Side-chain replacements in a minibinder against a bacterial transcriptional activator domain-containing protein

The target is a bacterial transcriptional activator domain-containing protein from Actinomycetota.

Target sequence, possibly a single domain of the protein: MYSRPPEHGPESAYELFARGTRLLREGHQHQAALLLSRAKLLEPEKASIREALGRALFMSGRVGPARREFAKAVQLDPANDYAHFALALACERTGERGRALGHLRLAVAMRPGVDDYEAALARLAG

Starting minibinder sequence: MTPEEEDALYKRGFLRKLKGYEARIAAAVAAGDHELAFALAKEGSELVSKFWDFMDEREARLRQ

In silico complex, binder last:
């Protein structure tokens, strides 16, 4: 007697992204990076997945890889002020102050009056 | 011209262009012209990335 195969498929990129971002909010950045890396494999050109993976990597202390993911997120959605800000923080941590300032100035231009952006700009410019 | 003097010229030109994008992006956002803001943000982002890629490559050559 043959049984039917299980009625489940692999998680979609959206499902992995949703679980990954929840893990980030809960402070489980290493687990989040694993799920978000899988989401990236399924949809490598999705800016939101790249940004979230960058956040997970950055919170895990893997700043170089985080910078690369944030840079791709900016390339995919260049009007995303937060992605520019996140990229600037990663560039600052890798000693690339000029690159950090450039992206931070763009973030402020896109959304003036965001306290975190202004504070970072003041820190890097002064 | 010395390498330091060239760096100063490159950075001055870059900052002038970047300030132009900053002003135009802010104006487009304030006007609600989201298509223009996106196009200007794309150009400004490319400017920042390409300029510092150029400066990094130049520094590597000078260290050799």
């Amino acid at each position: 007697m043959y049984s039917r195969p299980p009625e489940h498929g692999p998680e979609s990129a959206y499902e992995l992204f949703a679980r990954g971002t929840r893990l980030l909010r809960e402070g489980h950045q290493h687990q989040a990076a694993l799920l978000l890396s899988r989401a990236k494999l399924l949809e490598p050109e999705k800016a939101s997945i790249r940004e979230a993976l960058g956040r997970a990597l950055f919170m895990s202390g893997r700043v170089g890889p985080a910078r690369r993911e944030f840079a791709k997120a900016v390339q995919l959605d260049p009007a995303n002020d937060y992605a520019h800000f996140a990229l600037a923080l990663a560039c600052e941590r890798t000693g690339e102050r000029g690159r950090a300032l450039g992206h931070l100035r763009l973030a402020v231009a896109m959304r003036p009056g965001v306290d975190d952006y202004e504070a970072a700009l003041a820190r890097l410019a002064g | 011209m010395t390498p330091e003097e060239e760096d100063a010229l490159y950075k001055r030109g870059f900052l002038r262009k970047l300030k132009g994008y900053e002003a135009r992006i802010a104006a487009a956002v304030a006007a609600g012209d989201h298509e223009l803001a996106f196009a200007l943000a794309k150009e400004g982002s490319e400017l920042v990335s390409k300029f510092w890629d150029f400066m990094d490559e130049r520094e590597a050559r000078l260290r050799q």

Every structure and binding effect described here is a computational prediction, not a measurement.

1. The first round changes Asp56 to Asn in the binder's second helix. The aspartate forms a salt bridge with target Arg99 but also lies close to the negative charge of target Glu96. The variant is predicted to bind far more tightly than the starting design and becomes the running best. Asn56 gives up the salt bridge and forms a hydrogen bond with Glu96. An amide is nearly the size of a carboxylate but is neutral and can donate hydrogen bonds, so the gain probably comes from relieving repulsion at little cost in fit.

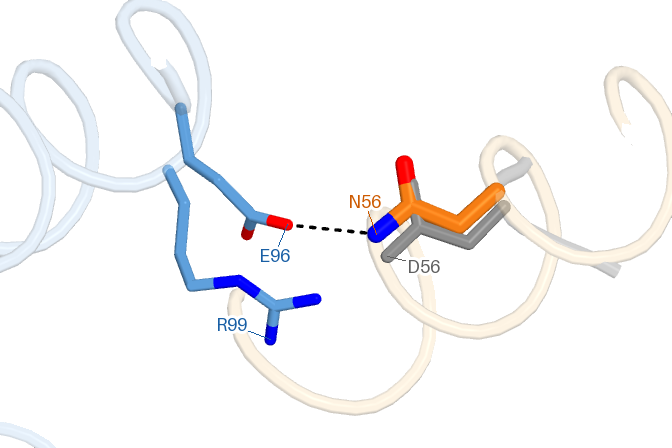
Asp56 to Asn beside target Glu96 and Arg99, with the old side chain in gray, the new one in orange and target residues in blue. Each close-up shows one of several predicted models, with close polar atoms joined by dashes; the text follows the consensus of the predictions, so the two can differ.

2. Arg16 to Glu reverses a charge in the binder's first helix, where the arginine makes no lasting contact with the target. The replacement is expected to leave the binder about as able to bind as the running best, and it is not kept. Glu16 also stays clear of the target, which may explain why the sign of the charge matters so little here.

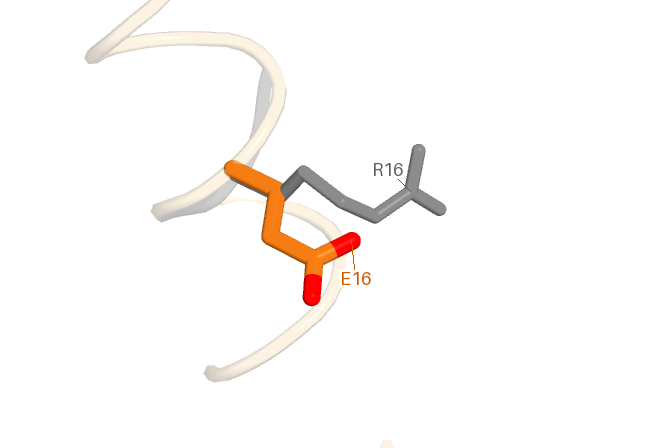
Arg16 to Glu, with no target residue near enough to be drawn.

3. Asp53 to Trp places a large aromatic group in the binder's second helix, where the aspartate forms a salt bridge with target Arg99. The computed effect on binding is strongly negative, so Asp53 stays. The tryptophan finds no stable partner on the target. The binder appears to have surrendered a useful charge pair and received no packing in exchange.

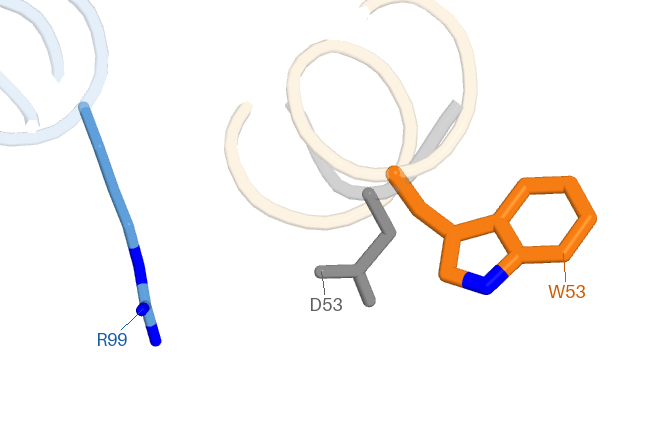
Asp53 to Trp, shown with target Arg99.

4. His34 to Lys alters a residue of the binder's second helix that has no persistent contact with the target. The change increases predicted affinity, and Lys34 joins Asn56 in the running best. The lysine is no more engaged with the target than the histidine, so the contacts do not explain the gain. An effect on helix stability or overall charge is possible but remains conjecture.

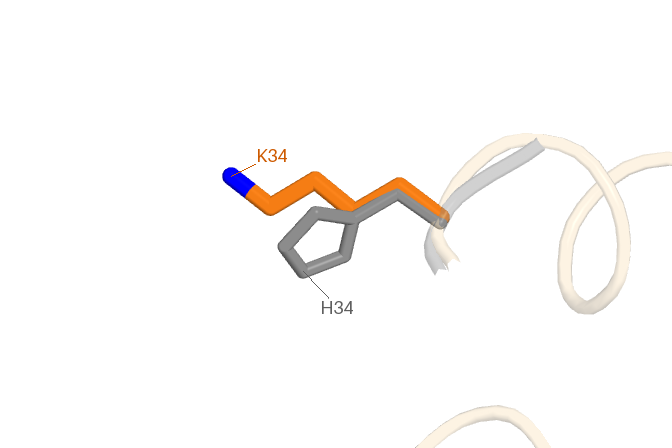
His34 to Lys, with no target residue close enough to appear.

5. Ala41 to Tyr enlarges a residue in the binder's second helix whose methyl group rests against Pro78 and Ala79 in a target loop. In the model, the replacement seems to hurt binding severely, and it is set aside. The binder adopts a different pose, in which Tyr41 lies against target Gln31. The likely cause is that the original arrangement has no room for a phenol ring where the helix meets the loop.

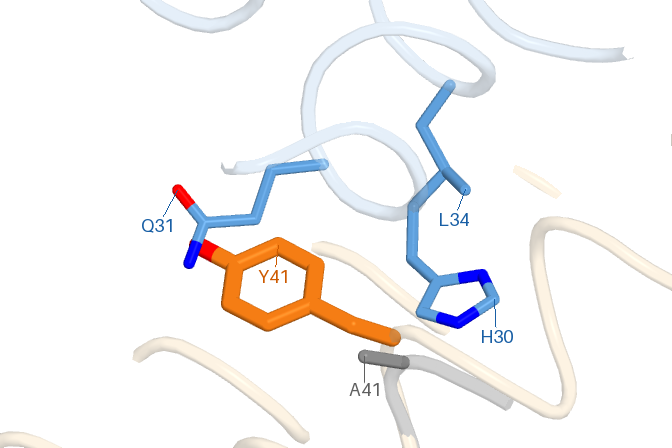
Ala41 to Tyr, with the old binder superimposed on the new pose and target His30, Gln31 and Leu34 drawn.

6. Asn56 to Asp restores the starting residue in a binder that now carries Lys34, removing the amide that hydrogen bonds to target Glu96. This variant is predicted to bind far less tightly than the running best, so Asn56 is retained. Asp56 recovers its salt bridge with target Arg99 and again brings a negative charge close to Glu96. The result mirrors round 1 and supports the inference that the repulsion costs more than this salt bridge provides.

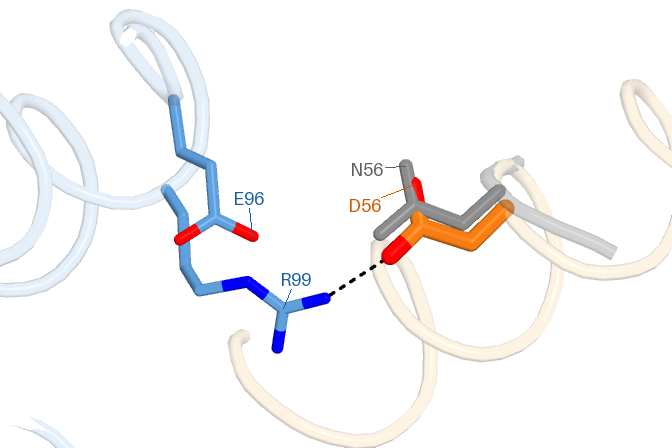
Asn56 to Asp, shown with target Glu96 and Arg99.

7. Phe38 to Ile substitutes a branched aliphatic side chain for a ring in the binder's second helix that lies against target Pro78. The replacement is expected to leave the binder less able to bind, and Phe38 stays. Ile38 touches target Ala79 in place of the proline. Aromatic faces often pair well with proline rings, and losing that pairing is a plausible reason for the decline.

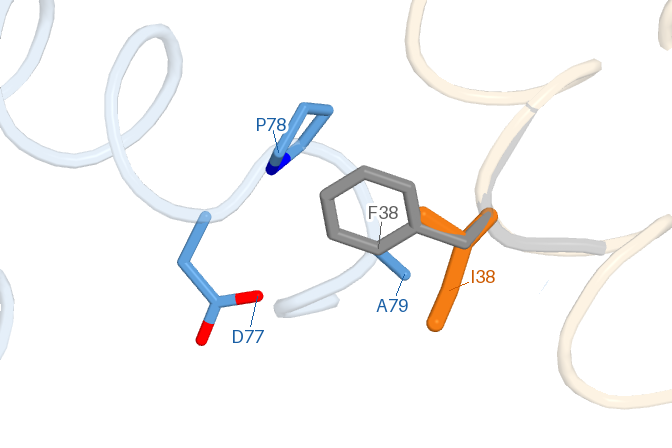
Phe38 to Ile beside target Asp77, Pro78 and Ala79.

8. Leu18 to Trp adds bulk in the binder's first helix, where the leucine sits against target Arg105 and Leu106. The predicted effect on binding is strongly negative, and the running best keeps Leu18. The variant cannot be placed reliably on the target, so no contacts can be assigned to the tryptophan. An indole may be too large for the space that leucine fills, although this is tentative without a dependable structure.

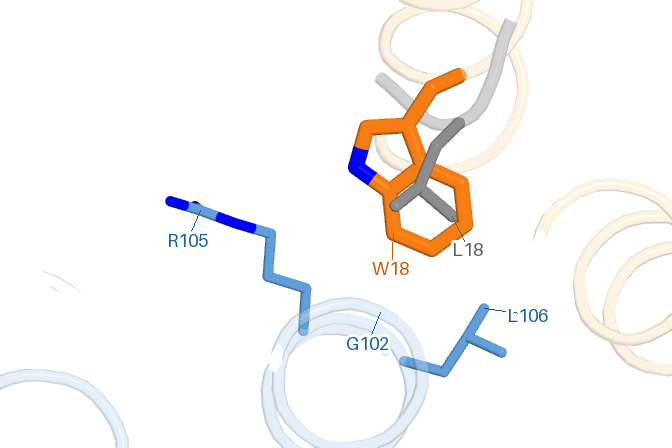
Leu18 to Trp, shown with target Gly102, Arg105 and Leu106.

9. Ala41 to Val adds two methyl groups to the binder residue that meets target Pro78 and Ala79. The change greatly decreases computed affinity and is discarded. Val41 contacts target Met110 instead of the loop, while binder Phe38 gains contact with target Ala79 and binder Glu22 loses contact with target Ala109. These shifts suggest that even a modest enlargement disturbs the seating of both helices. Together with the tyrosine result, this points to a need for a very small side chain.

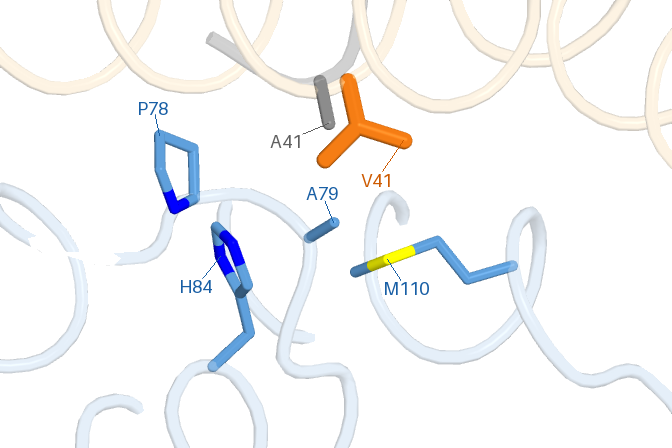
Ala41 to Val among target Pro78, Ala79, His84 and Met110.

10. Ser49 to Trp introduces a large ring into the binder's second helix, where the serine only grazes target Arg99. The replacement seems to hurt predicted binding and is not carried forward. Trp49 lies against target Ala71, Leu87, Arg99 and His103, with a backbone hydrogen bond to Arg99 and a hydrogen bond to His103. Meanwhile, binder Asn56 loses its bond to target Glu96. The added contacts alone would suggest a gain, so accommodating the indole may impose a cost on the surrounding interface.

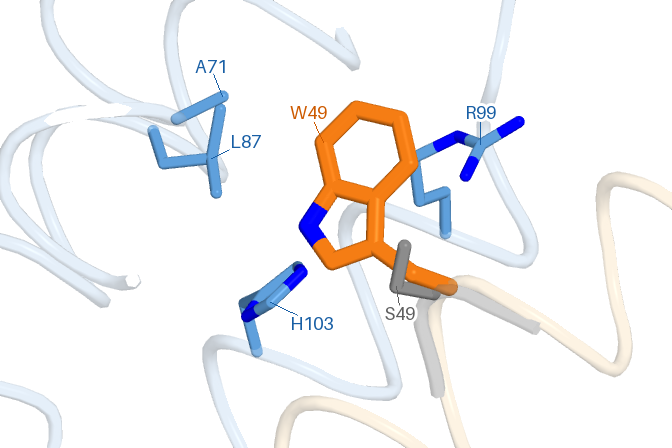
Ser49 to Trp among target Ala71, Leu87, Arg99 and His103.

11. Phe38 to Leu exchanges the binder's ring on target Pro78 for an aliphatic side chain well suited to helices. The variant is predicted to bind less tightly than the running best, which remains unchanged. Leu38 still touches Pro78, so simply reaching the proline appears insufficient. Since leucine and isoleucine both fall short, the broad, flat face of phenylalanine probably offers something that hydrophobicity alone does not.

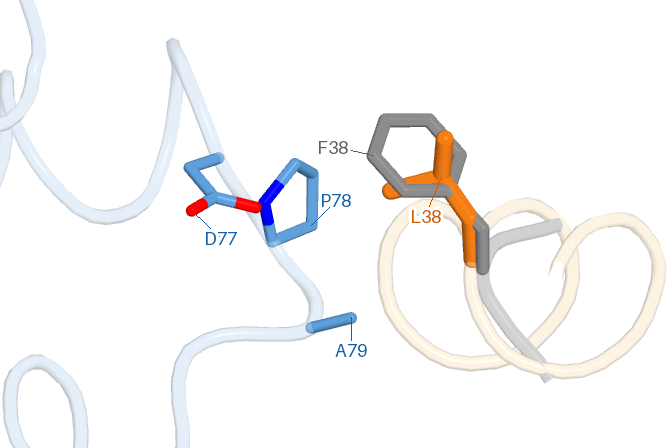
Phe38 to Leu beside target Asp77, Pro78 and Ala79.

12. Phe38 to Tyr adds a hydroxyl group to the same binder ring that rests on target Pro78. The replacement is expected to leave the binder about equally able to bind, and the running best keeps phenylalanine. Tyr38 contacts both Pro78 and target Ala79. Tolerance of a second aromatic residue strengthens the inference that the ring is the useful feature, while the hydroxyl brings no evident advantage.

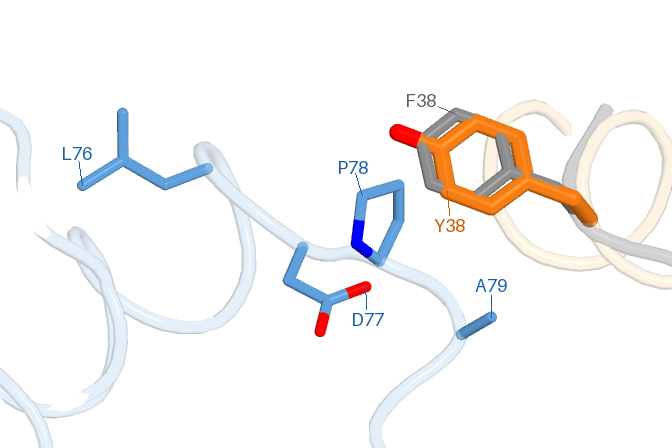
Phe38 to Tyr beside target Leu76, Asp77, Pro78 and Ala79.

13. Asp53 to Glu lengthens by one methylene group the binder side chain that forms a salt bridge with target Arg99. The computed effect on binding is negative, so Asp53 is kept. Glu53 only brushes Arg99, and the hydrogen bond between binder Asn56 and target Glu96 also disappears. Both replacements of Asp53 break the salt bridge, and this one does so with the charge intact, which suggests that the reach of the carboxylate matters as well as its sign.

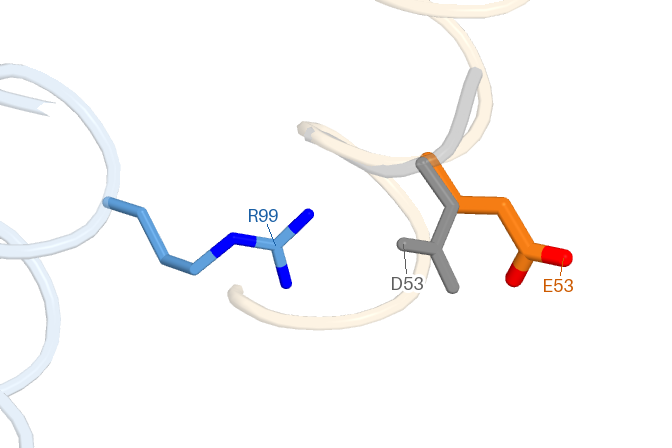
Asp53 to Glu, shown with target Arg99.

14. Ser49 to Asp puts a short acidic side chain where the binder's serine makes only glancing contact with target Arg99. In the model, the replacement seems to help binding, and Asp49 enters the running best alongside Lys34 and Asn56. It forms a salt bridge and a backbone hydrogen bond with Arg99, as well as a hydrogen bond with target His103. Unlike tryptophan, it offers a complementary charge with little bulk, which probably accounts for the difference. Binder Asn56 loses its hydrogen bond to target Glu96 here too, suggesting that its main value lies in being uncharged.

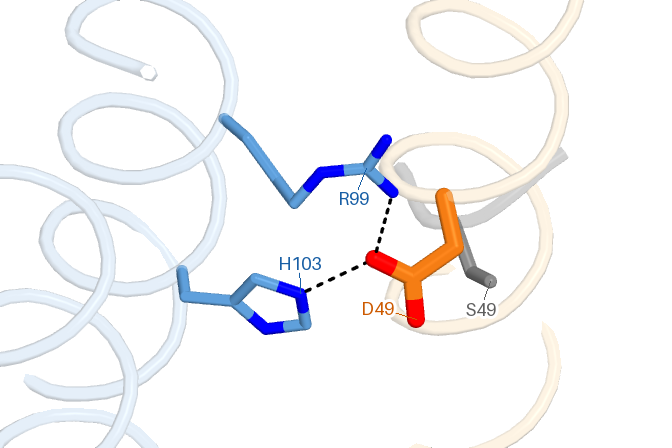
Ser49 to Asp, shown with target Arg99 and His103.

15. Ser45 to Glu introduces a longer, charged residue into the binder's second helix, where the serine lightly touches target Val74, His84, His103 and Leu106. The change decreases predicted affinity, and Ser45 stays. Glu45 lies against Val74 and His84 but forms no salt bridge or hydrogen bond with the target. A carboxylate is costly to remove from water, and this partly nonpolar site probably offers too little in return.

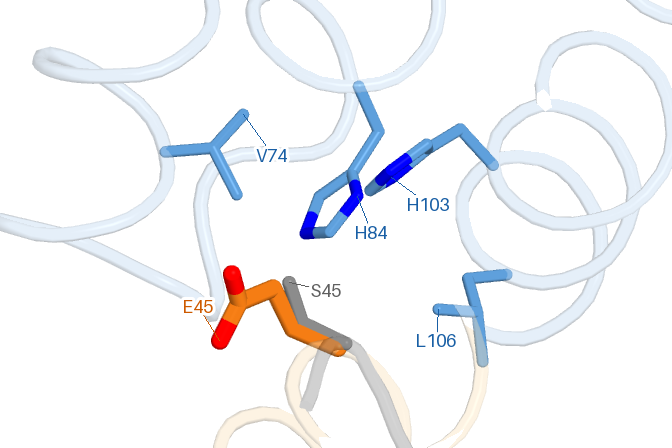
Ser45 to Glu among target Val74, His84, His103 and Leu106.

16. Glu22 to Thr shortens and neutralizes a residue in the binder's first helix that, in the running best, rests against target Arg105 and Ala109. The replacement seems to matter little for predicted binding and is not adopted. Thr22 preserves both contacts and also reaches target Leu106. The negative charge therefore appears dispensable, despite the neighboring arginine.

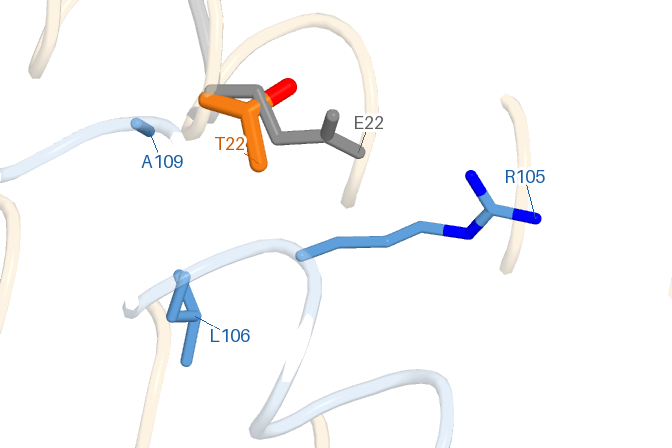
Glu22 to Thr beside target Arg105, Leu106 and Ala109.

17. Glu22 to Met substitutes a nonpolar chain of similar length for the binder glutamate lying against target Arg105 and Ala109. The variant is expected to be about as able to bind as the running best, so Glu22 remains. Met22 touches the same target residues. This agrees with the threonine result and suggests that glutamate contributes mainly through the packing of its methylene groups.

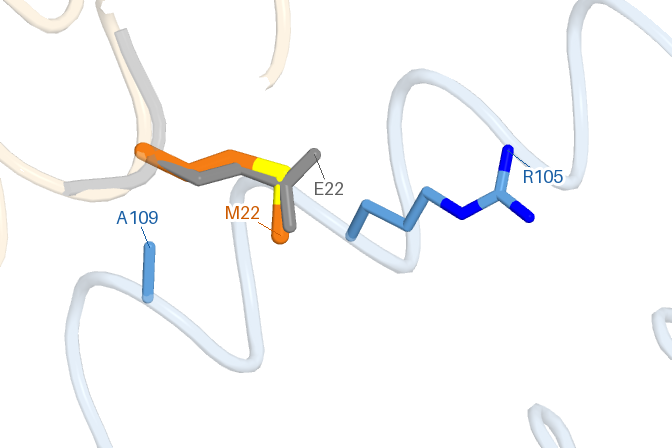
Glu22 to Met beside target Arg105 and Ala109.

18. Glu22 to Asp keeps the charge but shortens the binder side chain that spans target Arg105 and Ala109. The computed effect on binding is negative, and the replacement is discarded. Asp22 still touches Arg105 and forms a salt bridge with it, but no longer reaches Ala109. Glutamate, threonine and methionine all maintain contact with that alanine, so this packing is probably worth more than the charge pair.

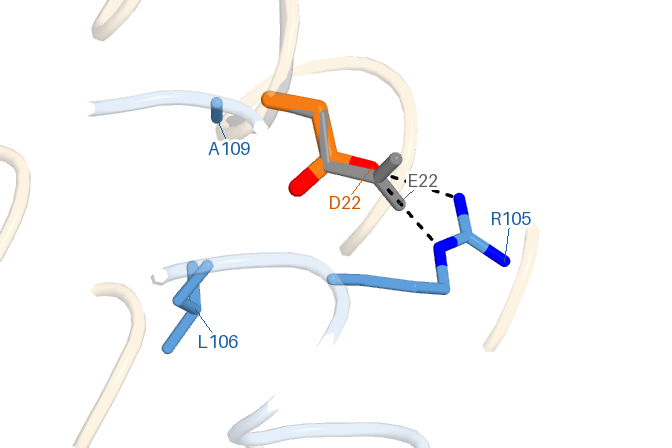
Glu22 to Asp beside target Arg105, Leu106 and Ala109.

The best design overall is the one from round 14, which combines His34 to Lys, Ser49 to Asp and Asp56 to Asn. It is predicted to bind far more tightly than the starting design, and its interface is modelled with confidence.

Final minibinder sequence: MTPEEEDALYKRGFLRKLKGYEARIAAAVAAGDKELAFALAKEGSELVDKFWDFMNEREARLRQ

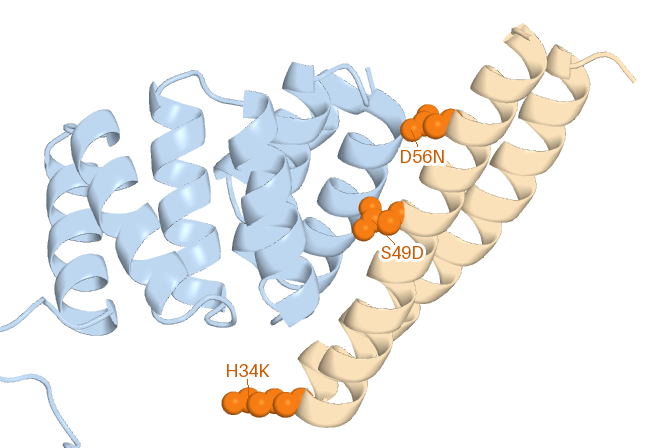
The whole final complex, with the target in pale blue, the binder in pale orange and the side chains that differ from the start as orange spheres.

Around target Arg99, the predictions favor precisely placed charge. Short acidic side chains at binder positions 49 and 53 both pair with the arginine, and Asp49 also hydrogen bonds to target His103. Tryptophan is disfavored at either position, as is glutamate at 53. At binder position 56, close to target Glu96, a neutral amide is strongly preferred to an acid. Serine is preferred to glutamate at position 45, where the acid forms no salt bridge.

At the target loop containing Pro78 and Ala79, the predictions favor an aromatic ring at binder position 38 and alanine at 41, with aliphatic residues at the former and added bulk at the latter best avoided. Against target Arg105, Leu106 and Ala109, they favor leucine over tryptophan at binder position 18, and a side chain at 22, charged or neutral, that reaches Ala109. Away from the contacts, lysine is preferred to histidine at binder position 34 for reasons that remain unclear.

The rest of the modelled interface is carried by binder Ile25 on target Ala109 and Met110, binder Lys42 on target Pro78, binder Val48 on target Arg99, Gly102 and His103, and binder Trp52, which lies against target Gly98 and Arg99 and hydrogen bonds to the Gly98 backbone. These positions are not varied, so their preferences are untested. Overall, the predictions favor a binder that preserves this close packing, adds no bulk within it, and directs short acidic side chains toward target Arg99 while keeping them away from target Glu96.